# Designing a nanobody against a polymorphic toxin type 50 domain

The target is a bacterial polymorphic toxin type 50 domain-containing protein, possibly a single domain of it.

Target sequence: STTVHEGRQGKHIPGHNNYLPGRSIFNGTVKDAQALIDKFTGKGRKISDDKERVDFGKVIGKFHDRDTGKYYDTTVGIIHYSKDGTHIVPQKPNNWEDIK

Starting nanobody, numbered sequentially along the chain: QVQLVESGGGVVQTGDSLMLSCTVSGHIFGLNVMGWFRQTPRKQREFVAAIWVKSGTTIYGNSVKGRFTVSRDNAKNMVYLRMNSLKPEDTAVYFCAVEGLVETSGGGLVDKYYWGQGTQVTVSS

Structure prediction before any mutation:
């Protein structure tokens, strides 16, 4: 299923009740995540059977660097697929080695 | 072993202030964030506030922004929640939580949230 799992996506959304600080931040609502998945599913690079790396072409969130505590804007995320639904986790930006 | 113990809960009136404290005992590898969550019997646990250990950055849930302040004592493993302008809607069990790292059986590292037992805050109209 490509339907977004609200609880899992909400862990990455600061305004959502399920938010868990310390992880990457998705910009927008669960509805915004669904729109991105509808548009981009299958168009990225498969990392494993249940994960797909996608460059969404615009800033979709912030990647958290645990070593420095800083957040960095990113256009890149991992779509996680499961039987219960999908969610997007913002990932290291493509220029990570230049900006870290 | 890691233990989180909350204190400072109680019964107060609408408009009052209250300060919660959380003492974290034991060693947490890779301590990243310390924060507060709350829960009522009718709803899932709700994020309230957090502070990042390294940067000091704070973030707040929408329902408490502007009224609550999270802080920590750098010399001690303590985190605080100062709650101002309390409303009946703030009535809940408040949990202290912290995130660190643990080693998996395969030798990798994964994030782990540690949780306190909670302290009751009741706001009367």
């Amino acid at each position: 299923s490509t339907t977004v799992h609200e609880g899992r996506q909400g862990k990455h959304i600061p305004g959502h009740n399920n938010y868990l600080p310390g992880r990457s931040i998705f910009n927008g609502t669960v509805k915004d995540a669904q729109a991105l998945i509808d548009k981009f599913t299958g168009k990225g690079r498969k990392i494993s059977d249940d994960k797909e790396r996608v460059d969404f072409g615009k800033v979709i969130g912030k990647f958290h660097d645990r070593d420095t505590g800083k957040y960095y804007d990113t256009t890149v995320g991992i779509i996680h697929y499961s039987k219960d639904g999908t969610h997007i986790v913002p990932q290291k930006p493509n220029n990570w080695e230049d900006i870290k | 072993q890691v233990q989180l113990v909350e204190s400072g809960g109680g019964v107060v009136q609408t408009g009052d202030s209250l300060m919660l404290s959380c003492t974290v005992s034991g060693h947490i590898f890779g301590l990243n964030v310390m924060g507060w969550f709350r829960q009522t019997p009718r709803k899932q646990r709700e994020f309230v506030a957090a502070i990042w250990v390294k940067s000091g950055t704070t973030i707040y849930g929408n329902s408490v922004k502007g009224r609550f302040t999270v802080s920590r004592d750098n010399a001690k493993n303590m985190v605080y929640l100062r709650m101002n302008s309390l409303k009946p809607e703030d009535t809940a069990v408040y949990f202290c939580a912290v995130e660190g790292l643990v080693e998996t059986s395969g030798g990798g590292l994964v994030d782990k949230y540690y949780w306190g037992q909670g302290t009751q805050v009741t706001v009367s109209s």

Every structure and every effect on binding described here is a computer prediction, not a measurement.

## CDR2 and CDR3 around target R66

What happens with W52→I + D111→F? In the starting binder, W52 of CDR2 lies against target P21, G22 and Y71, while D111 of CDR3 forms a salt bridge with target R66. The modelled interface improves greatly, and this candidate becomes the reference, the best design so far, on which further edits are made.

I52 now rests on target H64 and G69, and F111 lies against R66. Elsewhere, binder F37 reaches target P21 and binder S55 hydrogen-bonds to the backbone of target G69, while binder G30 and L101 let go of R66 and binder I59 leaves target P14. A smaller residue at 52 may let CDR2 settle closer, and an aromatic ring suits arginine's flat, charged end, but the gain cannot be assigned to either edit alone.

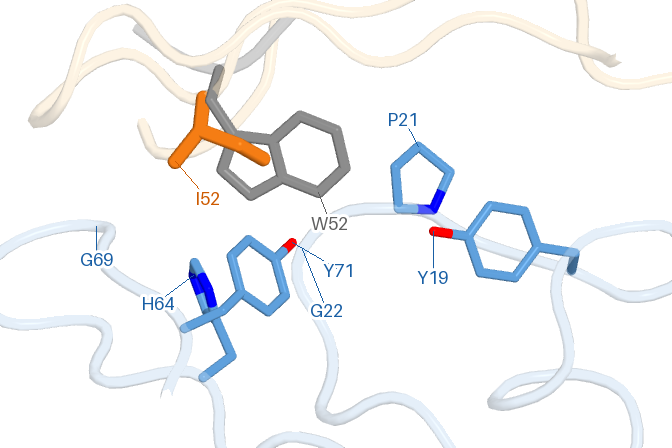
W52→I near target P21, H64, G69 and Y71, with the old side chain in gray, the new one in orange and target residues in blue. Throughout, dashed lines are the polar contacts of just the one model drawn; only those that persist from model to model count as bonds in the text.

Binder E99, in CDR3, makes a salt bridge with target R66, so what does E99→H do? Computed binding goes down. H99 only grazes target P21, G22 and R66, and binder F37 loses P21. The likely cause is that a mostly neutral histidine cannot replace the negative charge paired with the arginine.

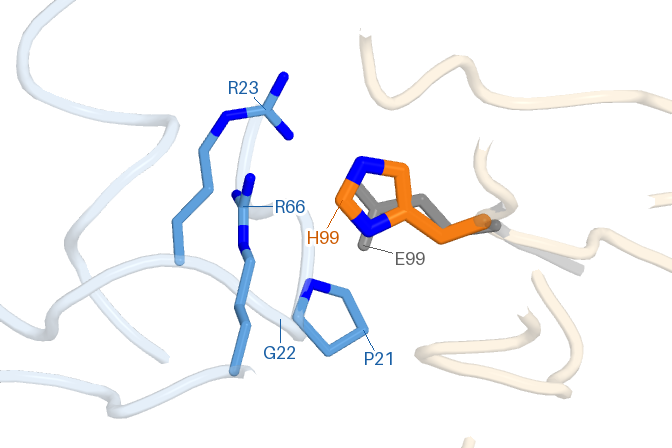
E99→H with target P21, G22, R23 and R66.

## Around target L20 and P21

How does V33→I fare in CDR1, where the valine touches target P21? Predicted binding is reduced. I33 still meets the proline, and contacts even appear elsewhere: binder F47 and I59 with target P14, and binder T57 with target Y71. These do not explain the decline, and they show that extra contacts need not mean a better design.

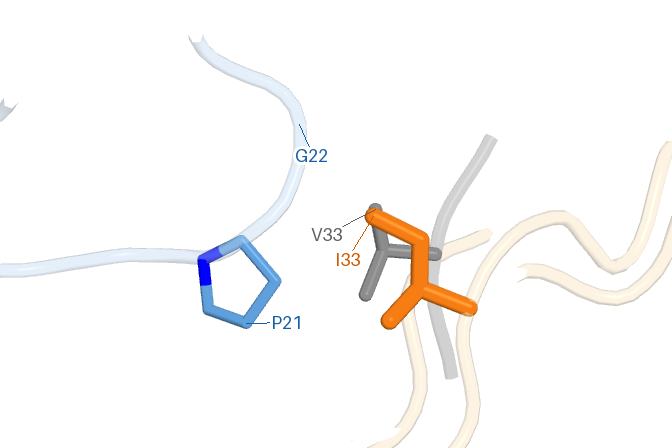
V33→I with target P21 and G22.

A50 of the binder's CDR2 also sits against target P21; what follows from A50→V? Predicted binding is essentially unchanged, and the reference keeps its alanine. V50 touches the proline, but binder V33 no longer does. The larger side chain seems to trade one nonpolar contact for another.

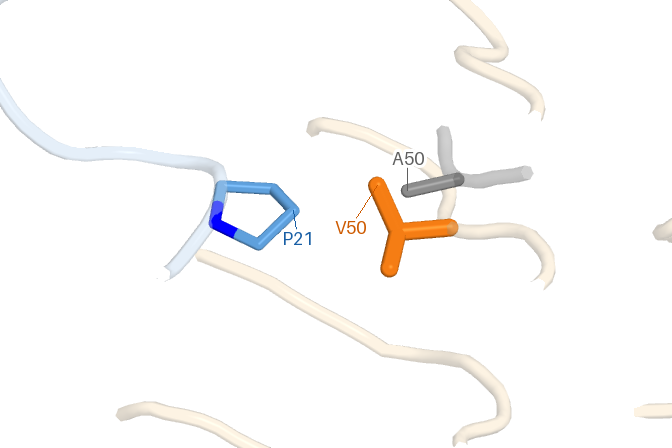
A50→V beside target P21.

What about Y113→L in CDR3, where the tyrosine leans on target L20 and hydrogen-bonds to the backbone of target P21? The modelled interface deteriorates sharply. L113 finds no lasting contact with the target, and binder F37 loses L20, although binder T57 picks up target Y71. Leucine is hydrophobic too, but lacks the ring's reach and the hydroxyl, which together probably secure this target loop.

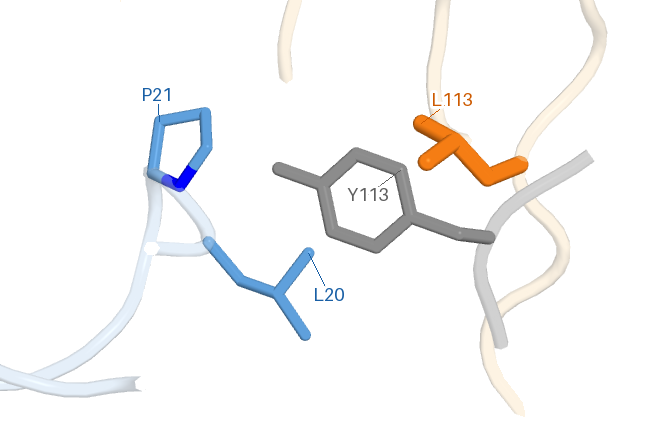
Y113→L with target L20 and P21.

## The central loops and their neighbours

What is the effect of E99→R on the binder, given the glutamate's salt bridge to target R66? Computed binding goes down steeply. No reliable binding pose emerges, so there are no new contacts to interpret. A long, positive side chain facing target R23 and R66 would plausibly turn attraction into repulsion. Together with the histidine result, this points to a need for negative charge here.

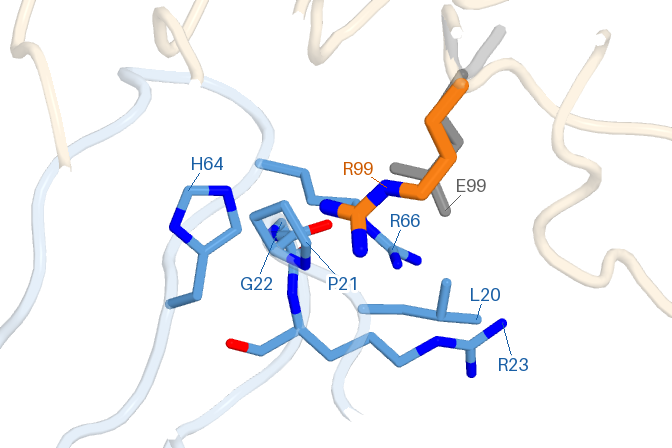
E99→R laid onto the reference pose, with target L20, P21, G22, R23, H64 and R66.

Binder I52 rests on target H64 and G69, so how does I52→M compare? The modelled interface deteriorates. M52 contacts target Y71 instead, as does binder T57. Methionine is similarly nonpolar but longer and more flexible, and the compact, branched isoleucine may simply fit the surface by G69 better.

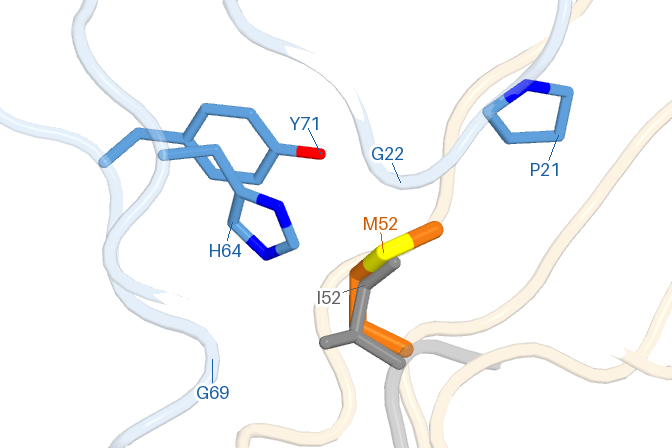
I52→M with target P21, G22, H64, G69 and Y71.

Where does A50→L lead, replacing the binder alanine that touches target P21? Predicted binding is greatly reduced, and the candidate cannot be placed on the target with confidence. Since valine is tolerated, the likely problem is room: leucine branches farther from the backbone and may crowd the space the proline occupies.

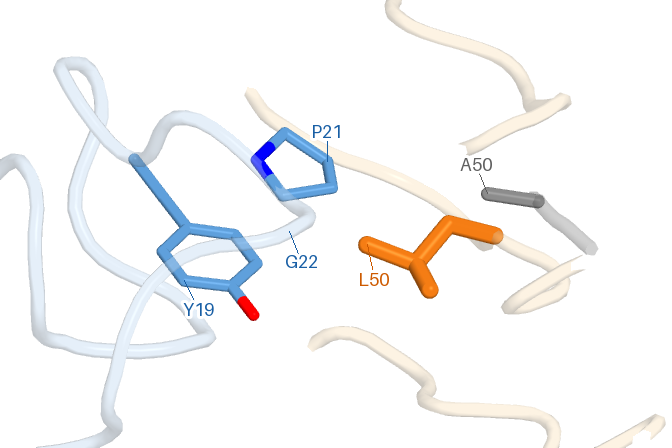
A50→L with target Y19, P21 and G22.

What comes of N32→Q + I52→Y? Binder N32, in CDR1, only brushes target G22, H64 and R66, while I52 contacts H64 and G69. Computed binding goes down by a wide margin. The prediction yields no trustworthy pose. Both replacements are larger and could crowd the region around H64, but their separate effects are unknown.

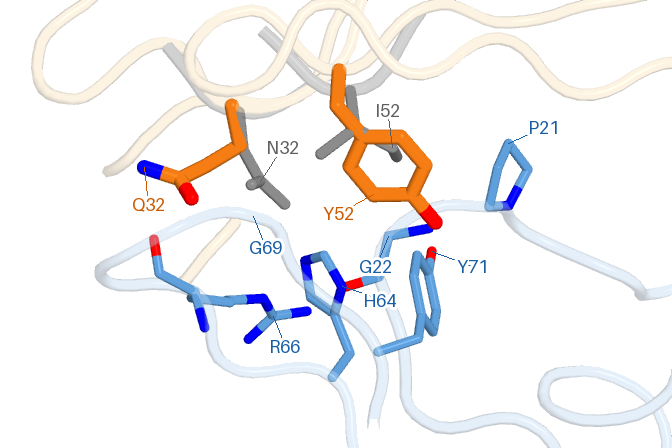
N32→Q + I52→Y laid onto the reference pose, with target P21, G22, H64, R66, G69 and Y71.

## CDR2 and the surface around target G69

Binder G56, in CDR2, has no stable contact with the target; what does G56→D bring? The modelled interface improves, and D56 is carried forward in the new reference. The aspartate makes no stable contact either, so contacts do not account for the gain. It might restrict the loop's flexibility or favorably shift the binder's overall charge.

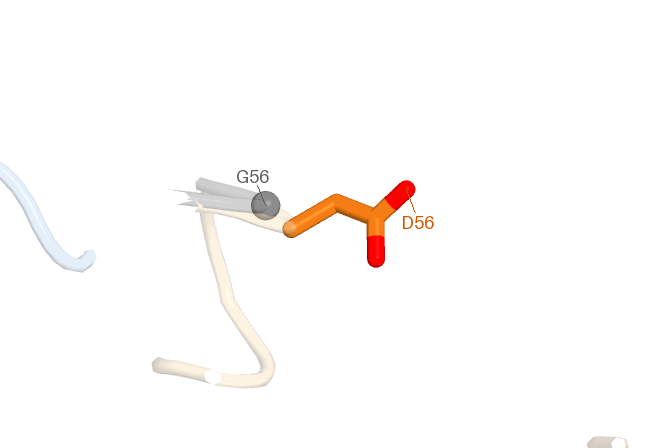
G56→D, with no target residue close enough to be drawn.

How does the binder respond to I52→Q + S55→L? Both old residues touch target G69, and S55 also hydrogen-bonds to its backbone. Predicted binding is strongly reduced.

Q52 hydrogen-bonds to target Y71, and L55 spreads across target G69, K70 and Y71 without the serine's hydrogen bond. Binder K54 gains a hydrogen bond to the backbone of target R66, but binder N32 loses R66 and binder Q44 loses target N17. A polar residue at 52 and a bulky one at 55 may shift how the binder sits, though neither can be singled out.

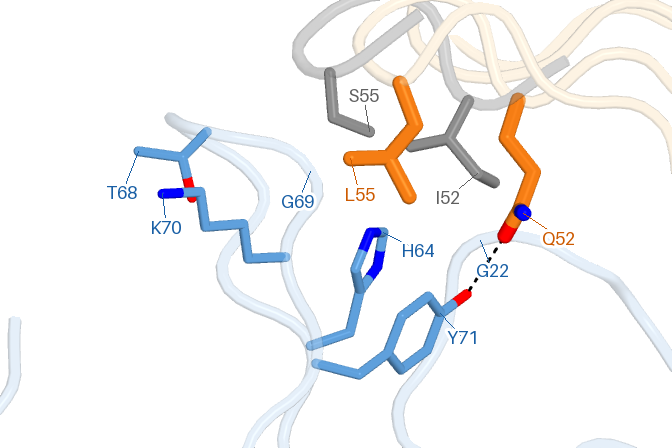
I52→Q + S55→L with target G22, H64, T68, G69, K70 and Y71.

What does I59→L + E99→R do? I59, in CDR2, is in only faint contact with target Y19 and P21, and binder E99 now forms salt bridges with both target R23 and R66. The modelled interface deteriorates severely, leaving no dependable pose. E99→R does the same by itself in the earlier candidate, so charge reversal is probably sufficient to explain this. Little can be learned about leucine at 59.

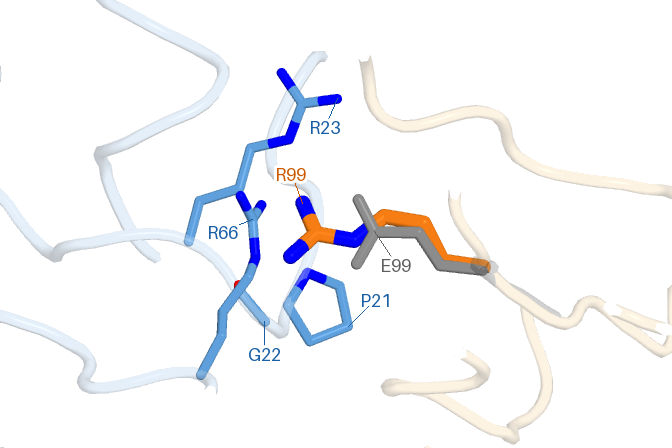
E99→R laid onto the reference pose, with target P21, G22, R23 and R66.

## CDR1 and CDR2 across the target loops

What happens with F29→P, at a CDR1 position that holds no steady contact with the target? Computed binding goes up, and this candidate takes over as the reference. P29 also stays clear of the target, but nearby binder N32 gains a hydrogen bond to target H64. Proline restricts the backbone, so it may hold CDR1 in a shape that presents the asparagine well.

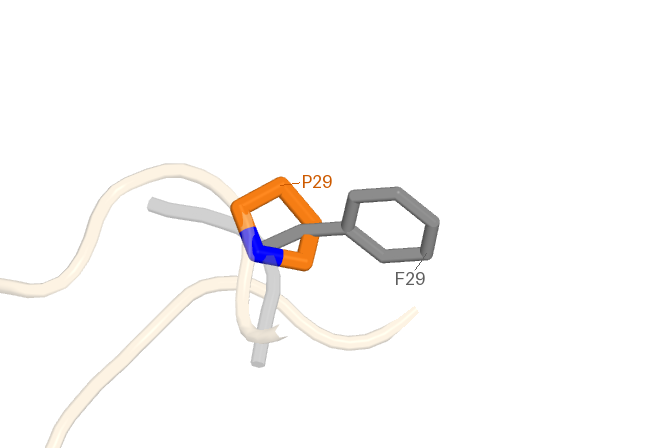
F29→P, with no target residue near enough to be shown.

Binder S55 touches target G69 and hydrogen-bonds to its backbone, so what is the result of S55→A? Predicted binding stays about the same, and the serine is retained. A55 keeps the contact with G69 without the hydrogen bond, and binder I59 gains a contact with target P21. This suggests that the hydrogen bond is dispensable when a small side chain still sits close to the glycine.

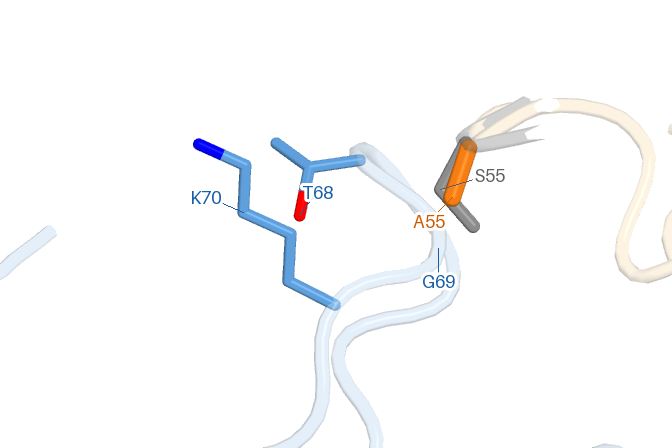
S55→A with target T68, G69 and K70.

How does A50→M turn out, at the binder alanine beside target P21? The modelled interface deteriorates. M50 touches the proline and binder V33 loses it, while binder I52 gains target Y71 and binder I59 gains P21. The series suggests limited space at 50: valine fits, flexible methionine is accommodated at a cost, and leucine's bulky fork is harder to place.

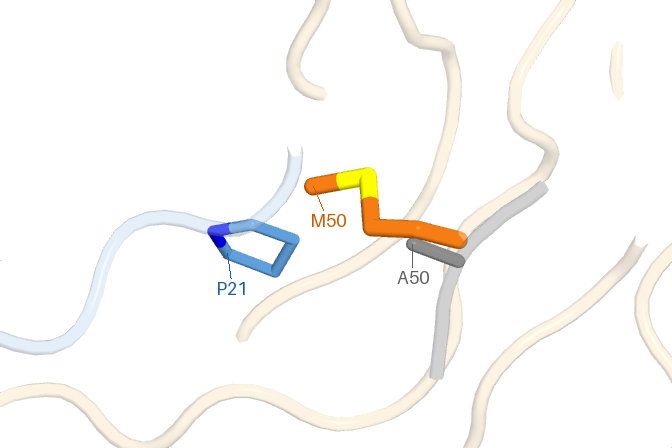
A50→M beside target P21.

What follows from K54→L + S55→Q in CDR2? K54 lies against target T68, and S55 makes its contact and hydrogen bond with target G69. Predicted binding is reduced.

L54 still touches T68, while Q55 hydrogen-bonds to the T68 backbone and contacts target G69 and K70. Farther away, binder N32 loses its hydrogen bond to the backbone of target G22, and binder E99 loses its salt bridge with target R23. The altered loop may pull the binder away from these central polar contacts, but either edit could be responsible.

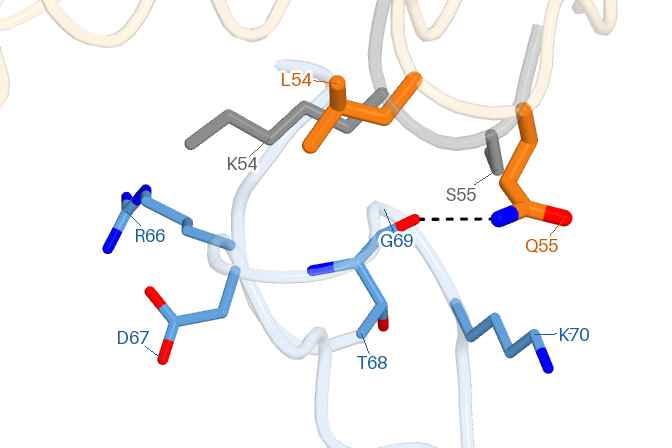
K54→L + S55→Q with target R66, D67, T68, G69 and K70.

And N32→E, where the binder's asparagine hydrogen-bonds to target H64 and the backbone of G22, and also touches R66? Computed binding goes down. E32 stays against R66 but forms no salt bridge and loses the hydrogen bonds; binder I59 gains target Y71. Asparagine can both donate and accept hydrogen bonds, whereas the longer glutamate can only accept them. A nearby arginine is apparently not enough to make an acid useful.

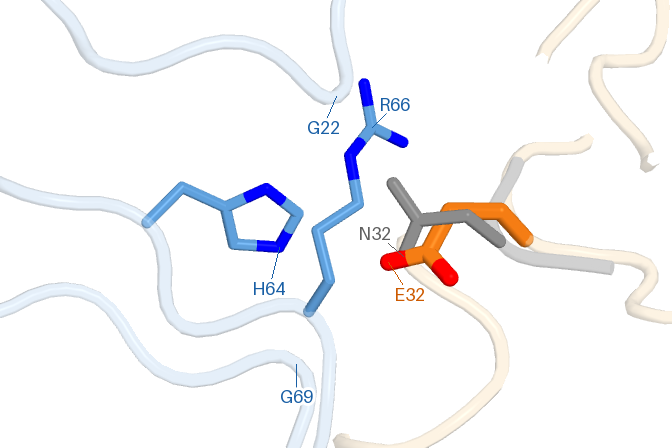
N32→E with target G22, H64, R66 and G69.

## What this target wants from a binder

The best design carries F29→P, W52→I, G56→D and D111→F. Its predicted binding is greatly improved over the start, and its interface is modelled with confidence.

Final sequence: QVQLVESGGGVVQTGDSLMLSCTVSGHIPGLNVMGWFRQTPRKQREFVAAIIVKSDTTIYGNSVKGRFTVSRDNAKNMVYLRMNSLKPEDTAVYFCAVEGLVETSGGGLVFKYYWGQGTQVTVSS

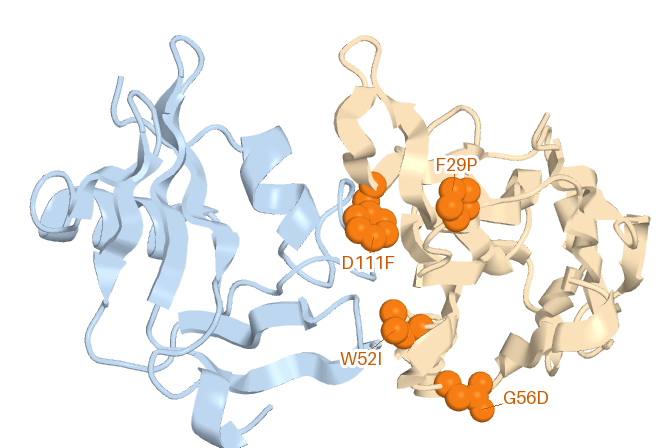
The whole final complex, with the target in pale blue, the binder in pale orange and the side chains that differ from the start as orange spheres.

The predictions favor a close, largely nonpolar fit around target Y19, L20 and P21. Binder V33 and A50 meet the proline, supported by the framework aromatics F37 and F47, while W115 touches L20. Position 33 does better with valine than isoleucine, and 50 with alanine or valine than leucine or methionine. Tyrosine at 113 supplies both a ring for L20 and a hydrogen bond to the P21 backbone, and leucine is a poor substitute.

For target R23 and R66, the predictions favor glutamate at binder position 99, with histidine and especially arginine to be avoided. Acid is not needed everywhere around R66: the best design has phenylalanine at 111, though that edit is never tested alone, and neutral asparagine outperforms glutamate at 32, where it bonds to target G22 and H64.

Near target G69, the preferred binder residues are compact: isoleucine at 52, and serine or alanine at 55. Methionine at 52 lowers predicted binding, as do the paired edits that put longer or bulkier side chains at either position. Away from direct contact, the predictions favor proline at 29 and aspartate at 56, possibly because they help shape the loops that do touch the target.